Binder design against a CPXCG motif-containing cysteine-rich protein

The target was a CPXCG motif-containing cysteine-rich protein from the Bacteroidota/Chlorobiota group.

Target sequence: MNEREICRVCGYISDIPIWDDFGDAIIDEDCSCCGVQWGVQDTSLEEIRRRRSIWLENGGGWVWPAIEPEDWDPTEQLVNIPKKFR

Starting minibinder: NNLLSLSEIKKKAEEIVKELEEAVENGIDAFKEIFEEIMELRSRAPDEAKEVIKELFSILSRKKKLYKIKKAKQ

The structures and outcomes that follow were computed with a structural model, and are plausible predictions that no measurement has confirmed.

The first trial made the change S61F in the binder's third helix, and the modelled interface improved. The serine had touched only the target's E29, with which it formed a hydrogen bond. Phenylalanine gave up that bond but lay against the target's I16, I27, E29 and W38, so the ring probably covered a hydrophobic patch that serine was too small to reach. Elsewhere, binder R42 gained a salt bridge to target D20. This design became the incumbent, the best so far and the basis for the next changes.

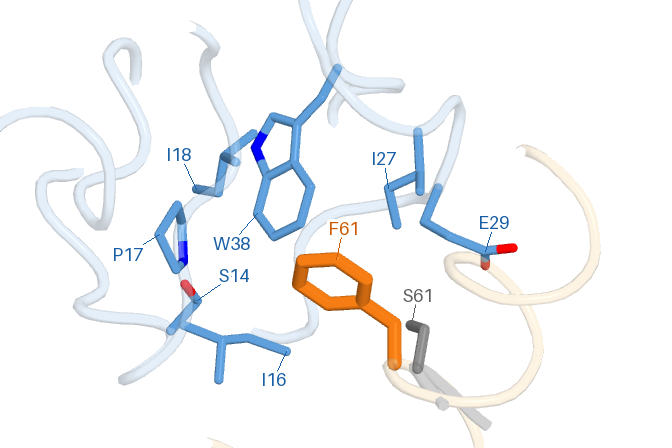
S61F, with the old side chain in gray, the new one in orange, and target residues including I16, I27, E29 and W38 in blue. In every panel, a dashed line is a polar contact in that particular model; a bond that most other predictions lack is treated as absent in the text.

Trial 2 combined F35Y and R42D in the second helix with R62Q in the third, and the result was a large predicted loss. The model could no longer place the binder reliably. Binder F35 had rested on target P17 and I26, R42 had paired with D20, and R62 had only grazed E29. An aspartate facing D20 might be repelled, and a tyrosine hydroxyl might sit poorly among nonpolar groups, but the causes could not be separated. The incumbent stayed.

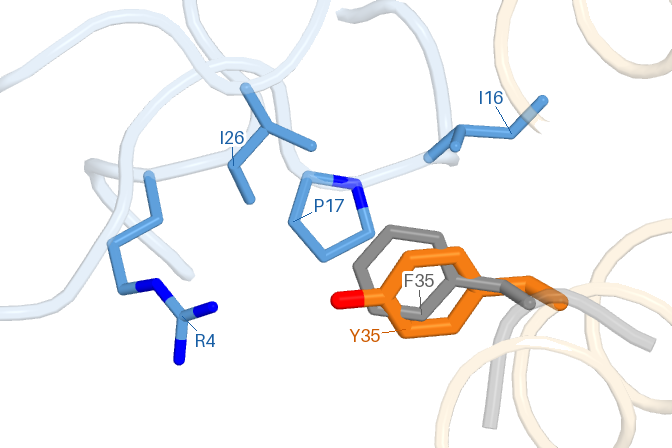
F35Y beside the target's R4, I16, P17 and I26.

In trial 3, I28L and R42K, both in the second helix, were together predicted to be neutral. Leucine leaned on target D15 as isoleucine had. Lysine kept the positive charge but lost the salt bridge to target D20, which suggests that this pairing was dispensable. Neither change was kept.

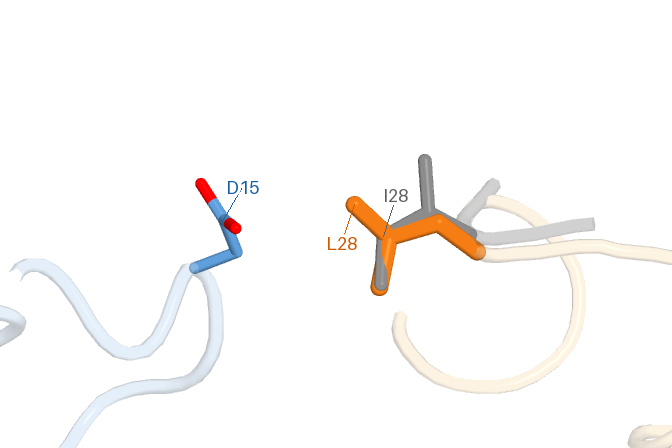
I28L next to the target's D15.

Trial 4 put F61K and K65P into the third helix. The modelled interface deteriorated sharply, leaving no dependable binding arrangement. One change replaced the ring on the hydrophobic patch with a charged side chain. The other removed a lysine lying against target W64 and I67 and introduced proline, which tends to disrupt helices. Either might have sufficed, and both were discarded.

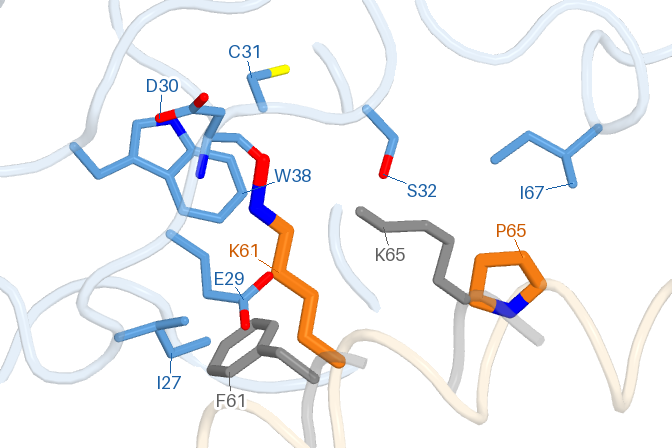
F61K and K65P with target residues including I27, E29, W38 and I67.

Trial 5, F57W in the third helix, was expected to reduce affinity. Phenylalanine had touched target I26 and I27, and tryptophan reached P17 as well. Binder S58 and R62 also gained contacts with target E29, but in the second helix I28 and K32 came away from target D15, and F35 from I26. The larger ring may have shifted the binder, helping one helix at the other's expense. The incumbent stood.

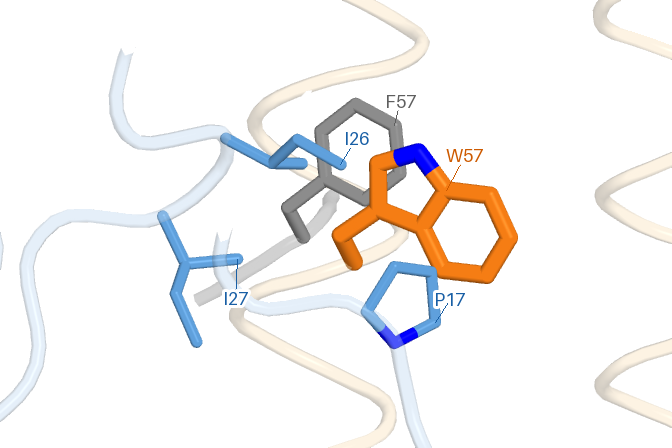
F57W against the target's P17, I26 and I27.

Trial 6 tested F61K alone, and it was predicted to be strongly deleterious. Without the ring against target I16, I27, E29 and W38, the model again found no convincing placement. The nearby negative charge of E29 apparently could not make up for putting lysine on a largely hydrophobic surface. This change was thus enough to account for trial 4, leaving the proline's own effect unknown. F61 was retained.

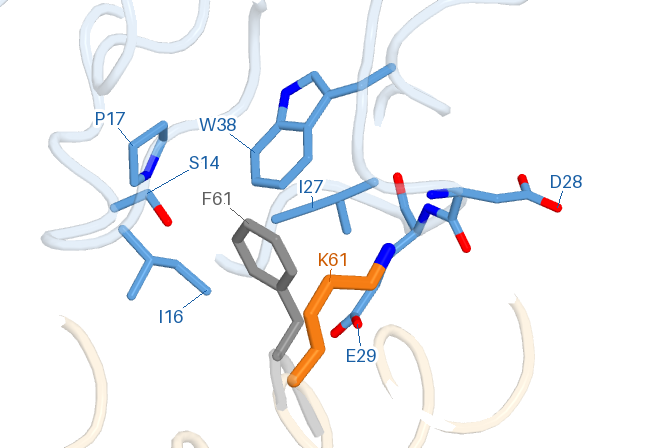
F61K among target residues including I16, I27, E29 and W38.

With trial 7, K64L in the third helix, came a predicted gain. The lysine had hydrogen-bonded to target Y12 and the backbone of S14 while lying against I16. Leucine kept only the contact with I16, a natural nonpolar partner, and binder K68, one turn along, picked up both hydrogen bonds. One lysine may have been enough for that polar site. Although binder I28 slipped off target D15 and F61 off I16, this became the incumbent.

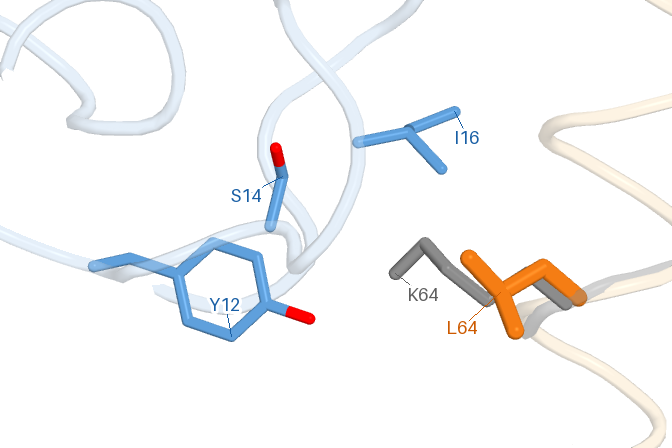
K64L near the target's Y12, S14 and I16.

Trial 8 paired R42K in the second helix with I69V in the third, and left the modelled interface about as good as before. Again lysine failed to hold the salt bridge to target D20. The shorter valine still touched target A66 and I67 but no longer W64, while binder I28 returned to target D15. Some trimming at these positions seemed tolerable, but the incumbent was not replaced.

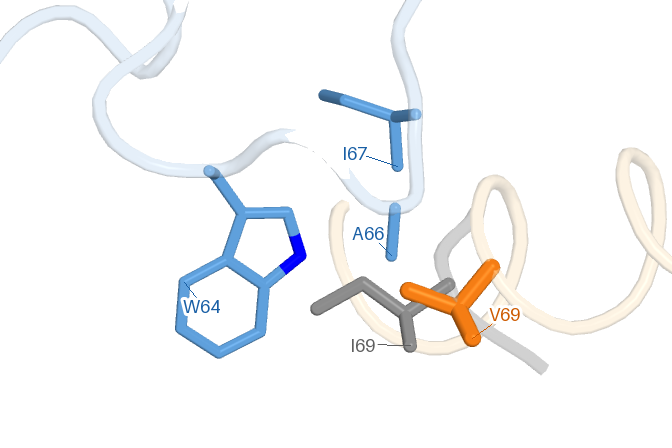
I69V with the target's W64, A66 and I67.

Trial 9 brought together F35M and M39L in the second helix and L60A in the third, a combination expected to enhance affinity. M35 lay on target I16 and P17, where phenylalanine had lain on P17 and I26. L39 settled against P17, whereas the old methionine had only brushed I26, and A60 largely withdrew from I16. Binder K32 gained salt bridges to target E5 and D15, and R42 reached I26, while binder K54 lost its bridge to target D28 and L64 its contact with I16. Less bulk may have let the second helix seat better, though no single change could be credited. All three were carried forward.

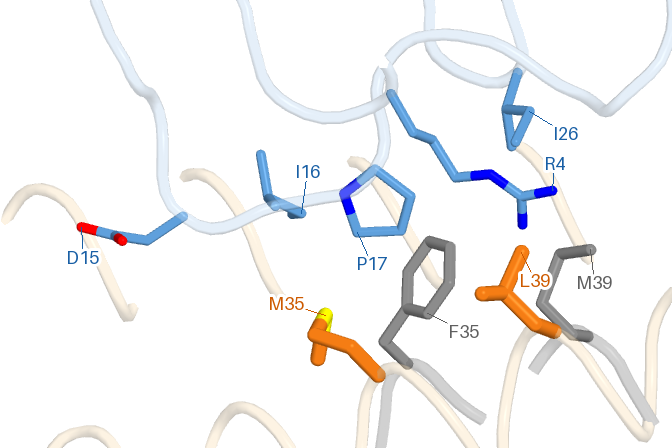
F35M and M39L facing target residues including I16, P17 and I26.

Trial 10 was S58K, in the third helix, and it produced a large predicted loss. Serine had touched and hydrogen-bonded to target E29. Lysine instead formed a salt bridge with target D28, and binder L64 regained I16, but binder R42 lost target I26 and F57 lost P17. The long side chain may have disturbed neighbouring packing, though these shifts hardly explain so large an effect. The serine stayed.

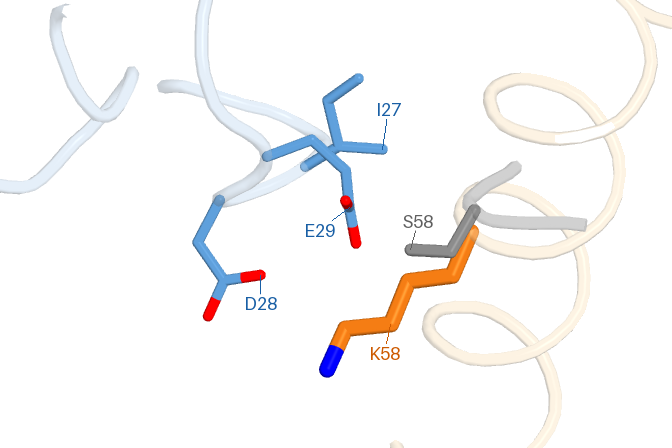
S58K beside the target's I27, D28 and E29.

In trial 11, I28V and K32Y in the second helix, with K54F in the third, were predicted to be highly deleterious. No trustworthy complex emerged. Binder I28 had touched target D15, K32 had bridged to E5 and D15, and K54 had skimmed I26, I27 and D28. Removing two positive charges opposite an acidic surface is a plausible cause, but the effects were not isolated. The incumbent remained.

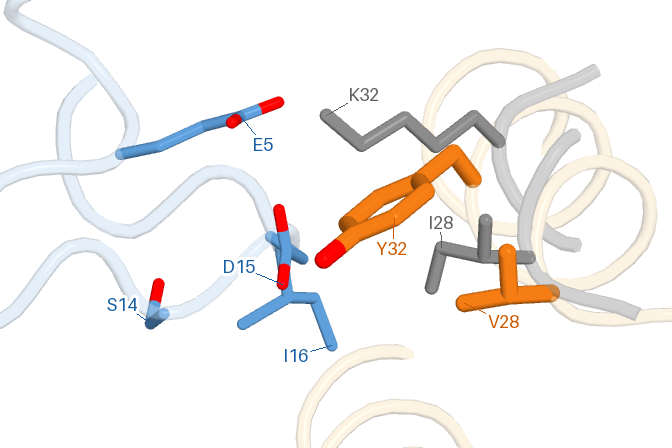
K32Y and I28V, laid onto the earlier design's pose, with the target's E5, S14, D15 and I16.

Trial 12 introduced S58A and K68R into the third helix, and the modelled interface deteriorated markedly. Alanine still touched target E29 but could not hydrogen-bond to it. Arginine reproduced the lysine's contacts with target Y12, S14, D15 and I67. Farther away, binder K32 lost its bridges to target E5 and D15, and R42 left I26. Together with trial 10, this hinted that serine mattered at 58, although the arginine could not be cleared. Both changes were dropped.

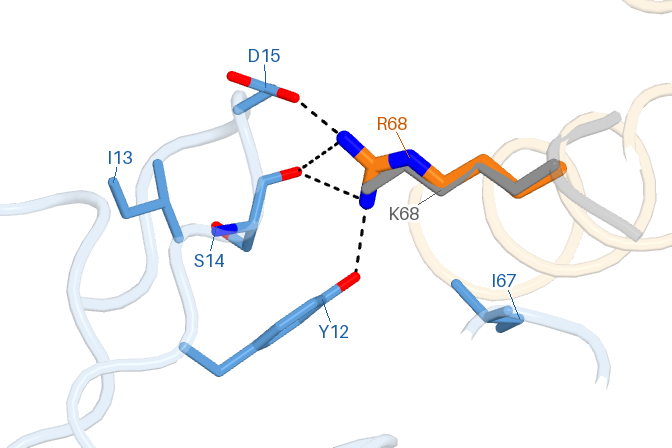
K68R with target residues including Y12, S14, D15 and I67.

Trial 13 made F57A and I59A, both in the third helix, and was predicted to be beneficial. The phenylalanine had covered target P17, I26 and I27, which alanine scarcely reached; position 59 had no lasting target contact before or after. Binder L39 and R42 gained packing against target I26 and D20, respectively, and K32 traded its salt bridge with D15 for a hydrogen bond to that residue's backbone. Binder S58 lost its hydrogen bond to target E29, and L64 its contact with D15. Given the tryptophan result, bulk at 57 may have hindered the second helix, though I59A could also have contributed. The pair entered the incumbent.

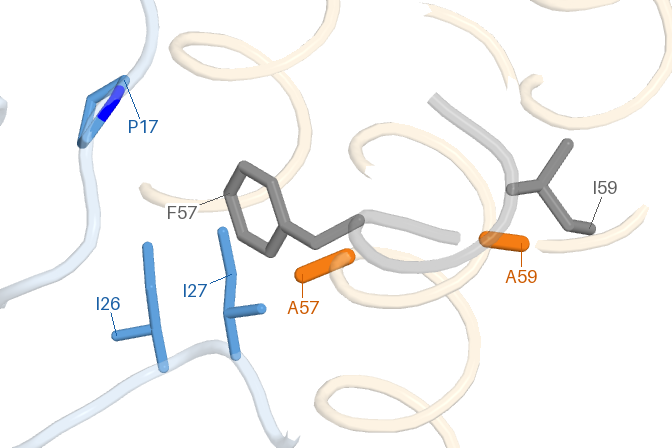
F57A and I59A, shown with the target's P17, I26 and I27.

Trial 14, K11E in the first helix, was predicted to be neutral. Neither side chain made steady contact with the target, which probably explains why reversing the charge mattered so little. It was not adopted.

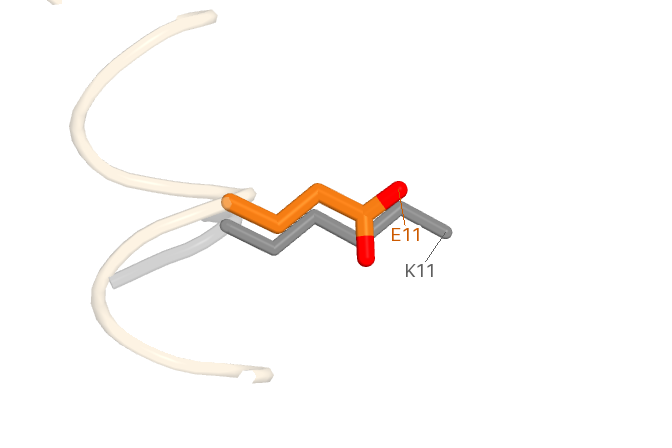
K11E, with no target residue close enough to be drawn.

Trial 15 tried I28K in the second helix, for a predicted loss. Isoleucine had leaned on target D15, but lysine made no lasting contact, despite that acid's opposite charge. Binder K32 also lost its hydrogen bond to the D15 backbone, and R42 its packing on target D20. Since leucine had been tolerated, a nonpolar side chain here may help to position the helix. The incumbent was kept.

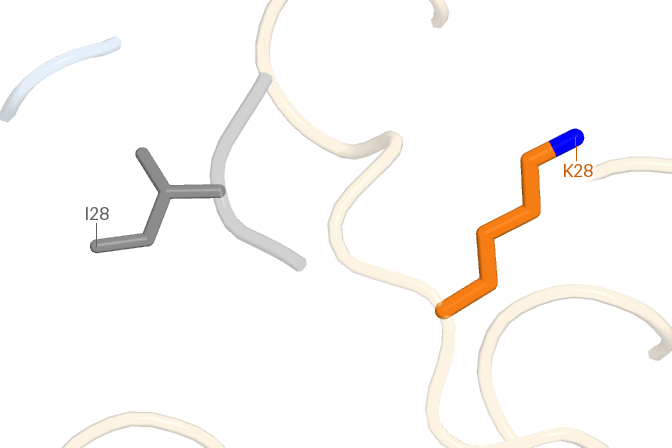
I28K, with the old binder laid onto the new pose and no target residue close enough to be drawn.

Trial 16 combined F31I in the second helix with R62N in the third, and was expected to reduce affinity. Isoleucine lost the phenylalanine's glancing contact with target I16, and asparagine offered target E29 a hydrogen bond in place of arginine's packing and salt bridge. Binder L64 gained contact with target D15, but K32 let go of E5 and the D15 backbone. Weaker charge pairing may have been responsible, though neither change was tested alone. Both were set aside.

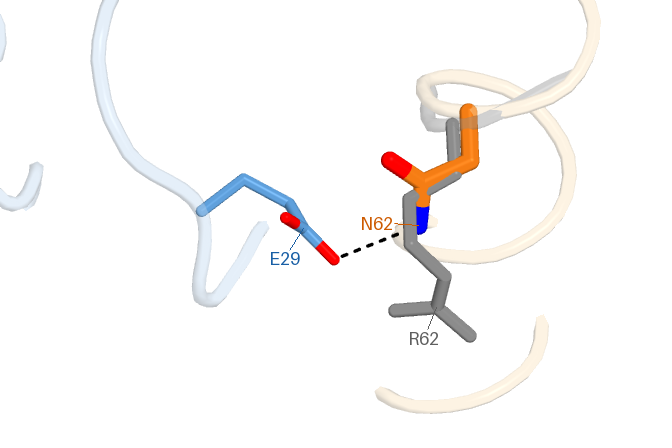
R62N next to the target's E29.

The best design overall was therefore that of trial 13, carrying F35M, M39L, F57A, I59A, L60A, S61F and K64L. Its modelled interface was greatly improved over the start and was predicted with confidence.

Final sequence: NNLLSLSEIKKKAEEIVKELEEAVENGIDAFKEIMEEILELRSRAPDEAKEVIKELASAAFRKLKLYKIKKAKQ

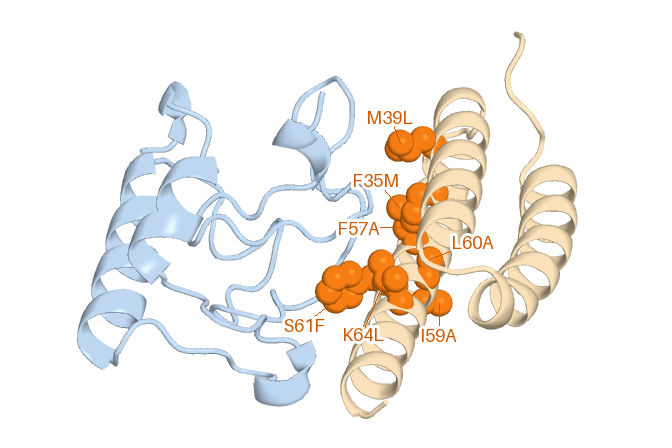
The whole final complex, with the target in pale blue, the binder in pale orange, and side chains that differ from the start as orange spheres.

For this target, the predictions favor a hydrophobic centre on the binder's second and third helices. The clearest preference was phenylalanine at binder position 61, against target I16, I27 and W38, supported by leucine at 64 on I16. Methionine at 35 and leucine at 39 suited target P17 and I26, with alanines at 57 and 60, although these were tested only in groups. Isoleucine or leucine served at binder 28, and isoleucine or valine at 69.

Around that centre, the predictions favor polar partners for the target's acidic residues: binder K32 for E5 and D15, S58 for the D28 backbone, R62 for E29, and K68 for D15 as well as Y12 and S14. Binder 42 tolerated either arginine or lysine. They argue against tryptophan at 57 and against lysine at binder 28, 58 or 61, where a nearby target acid was not enough to make a positive charge helpful.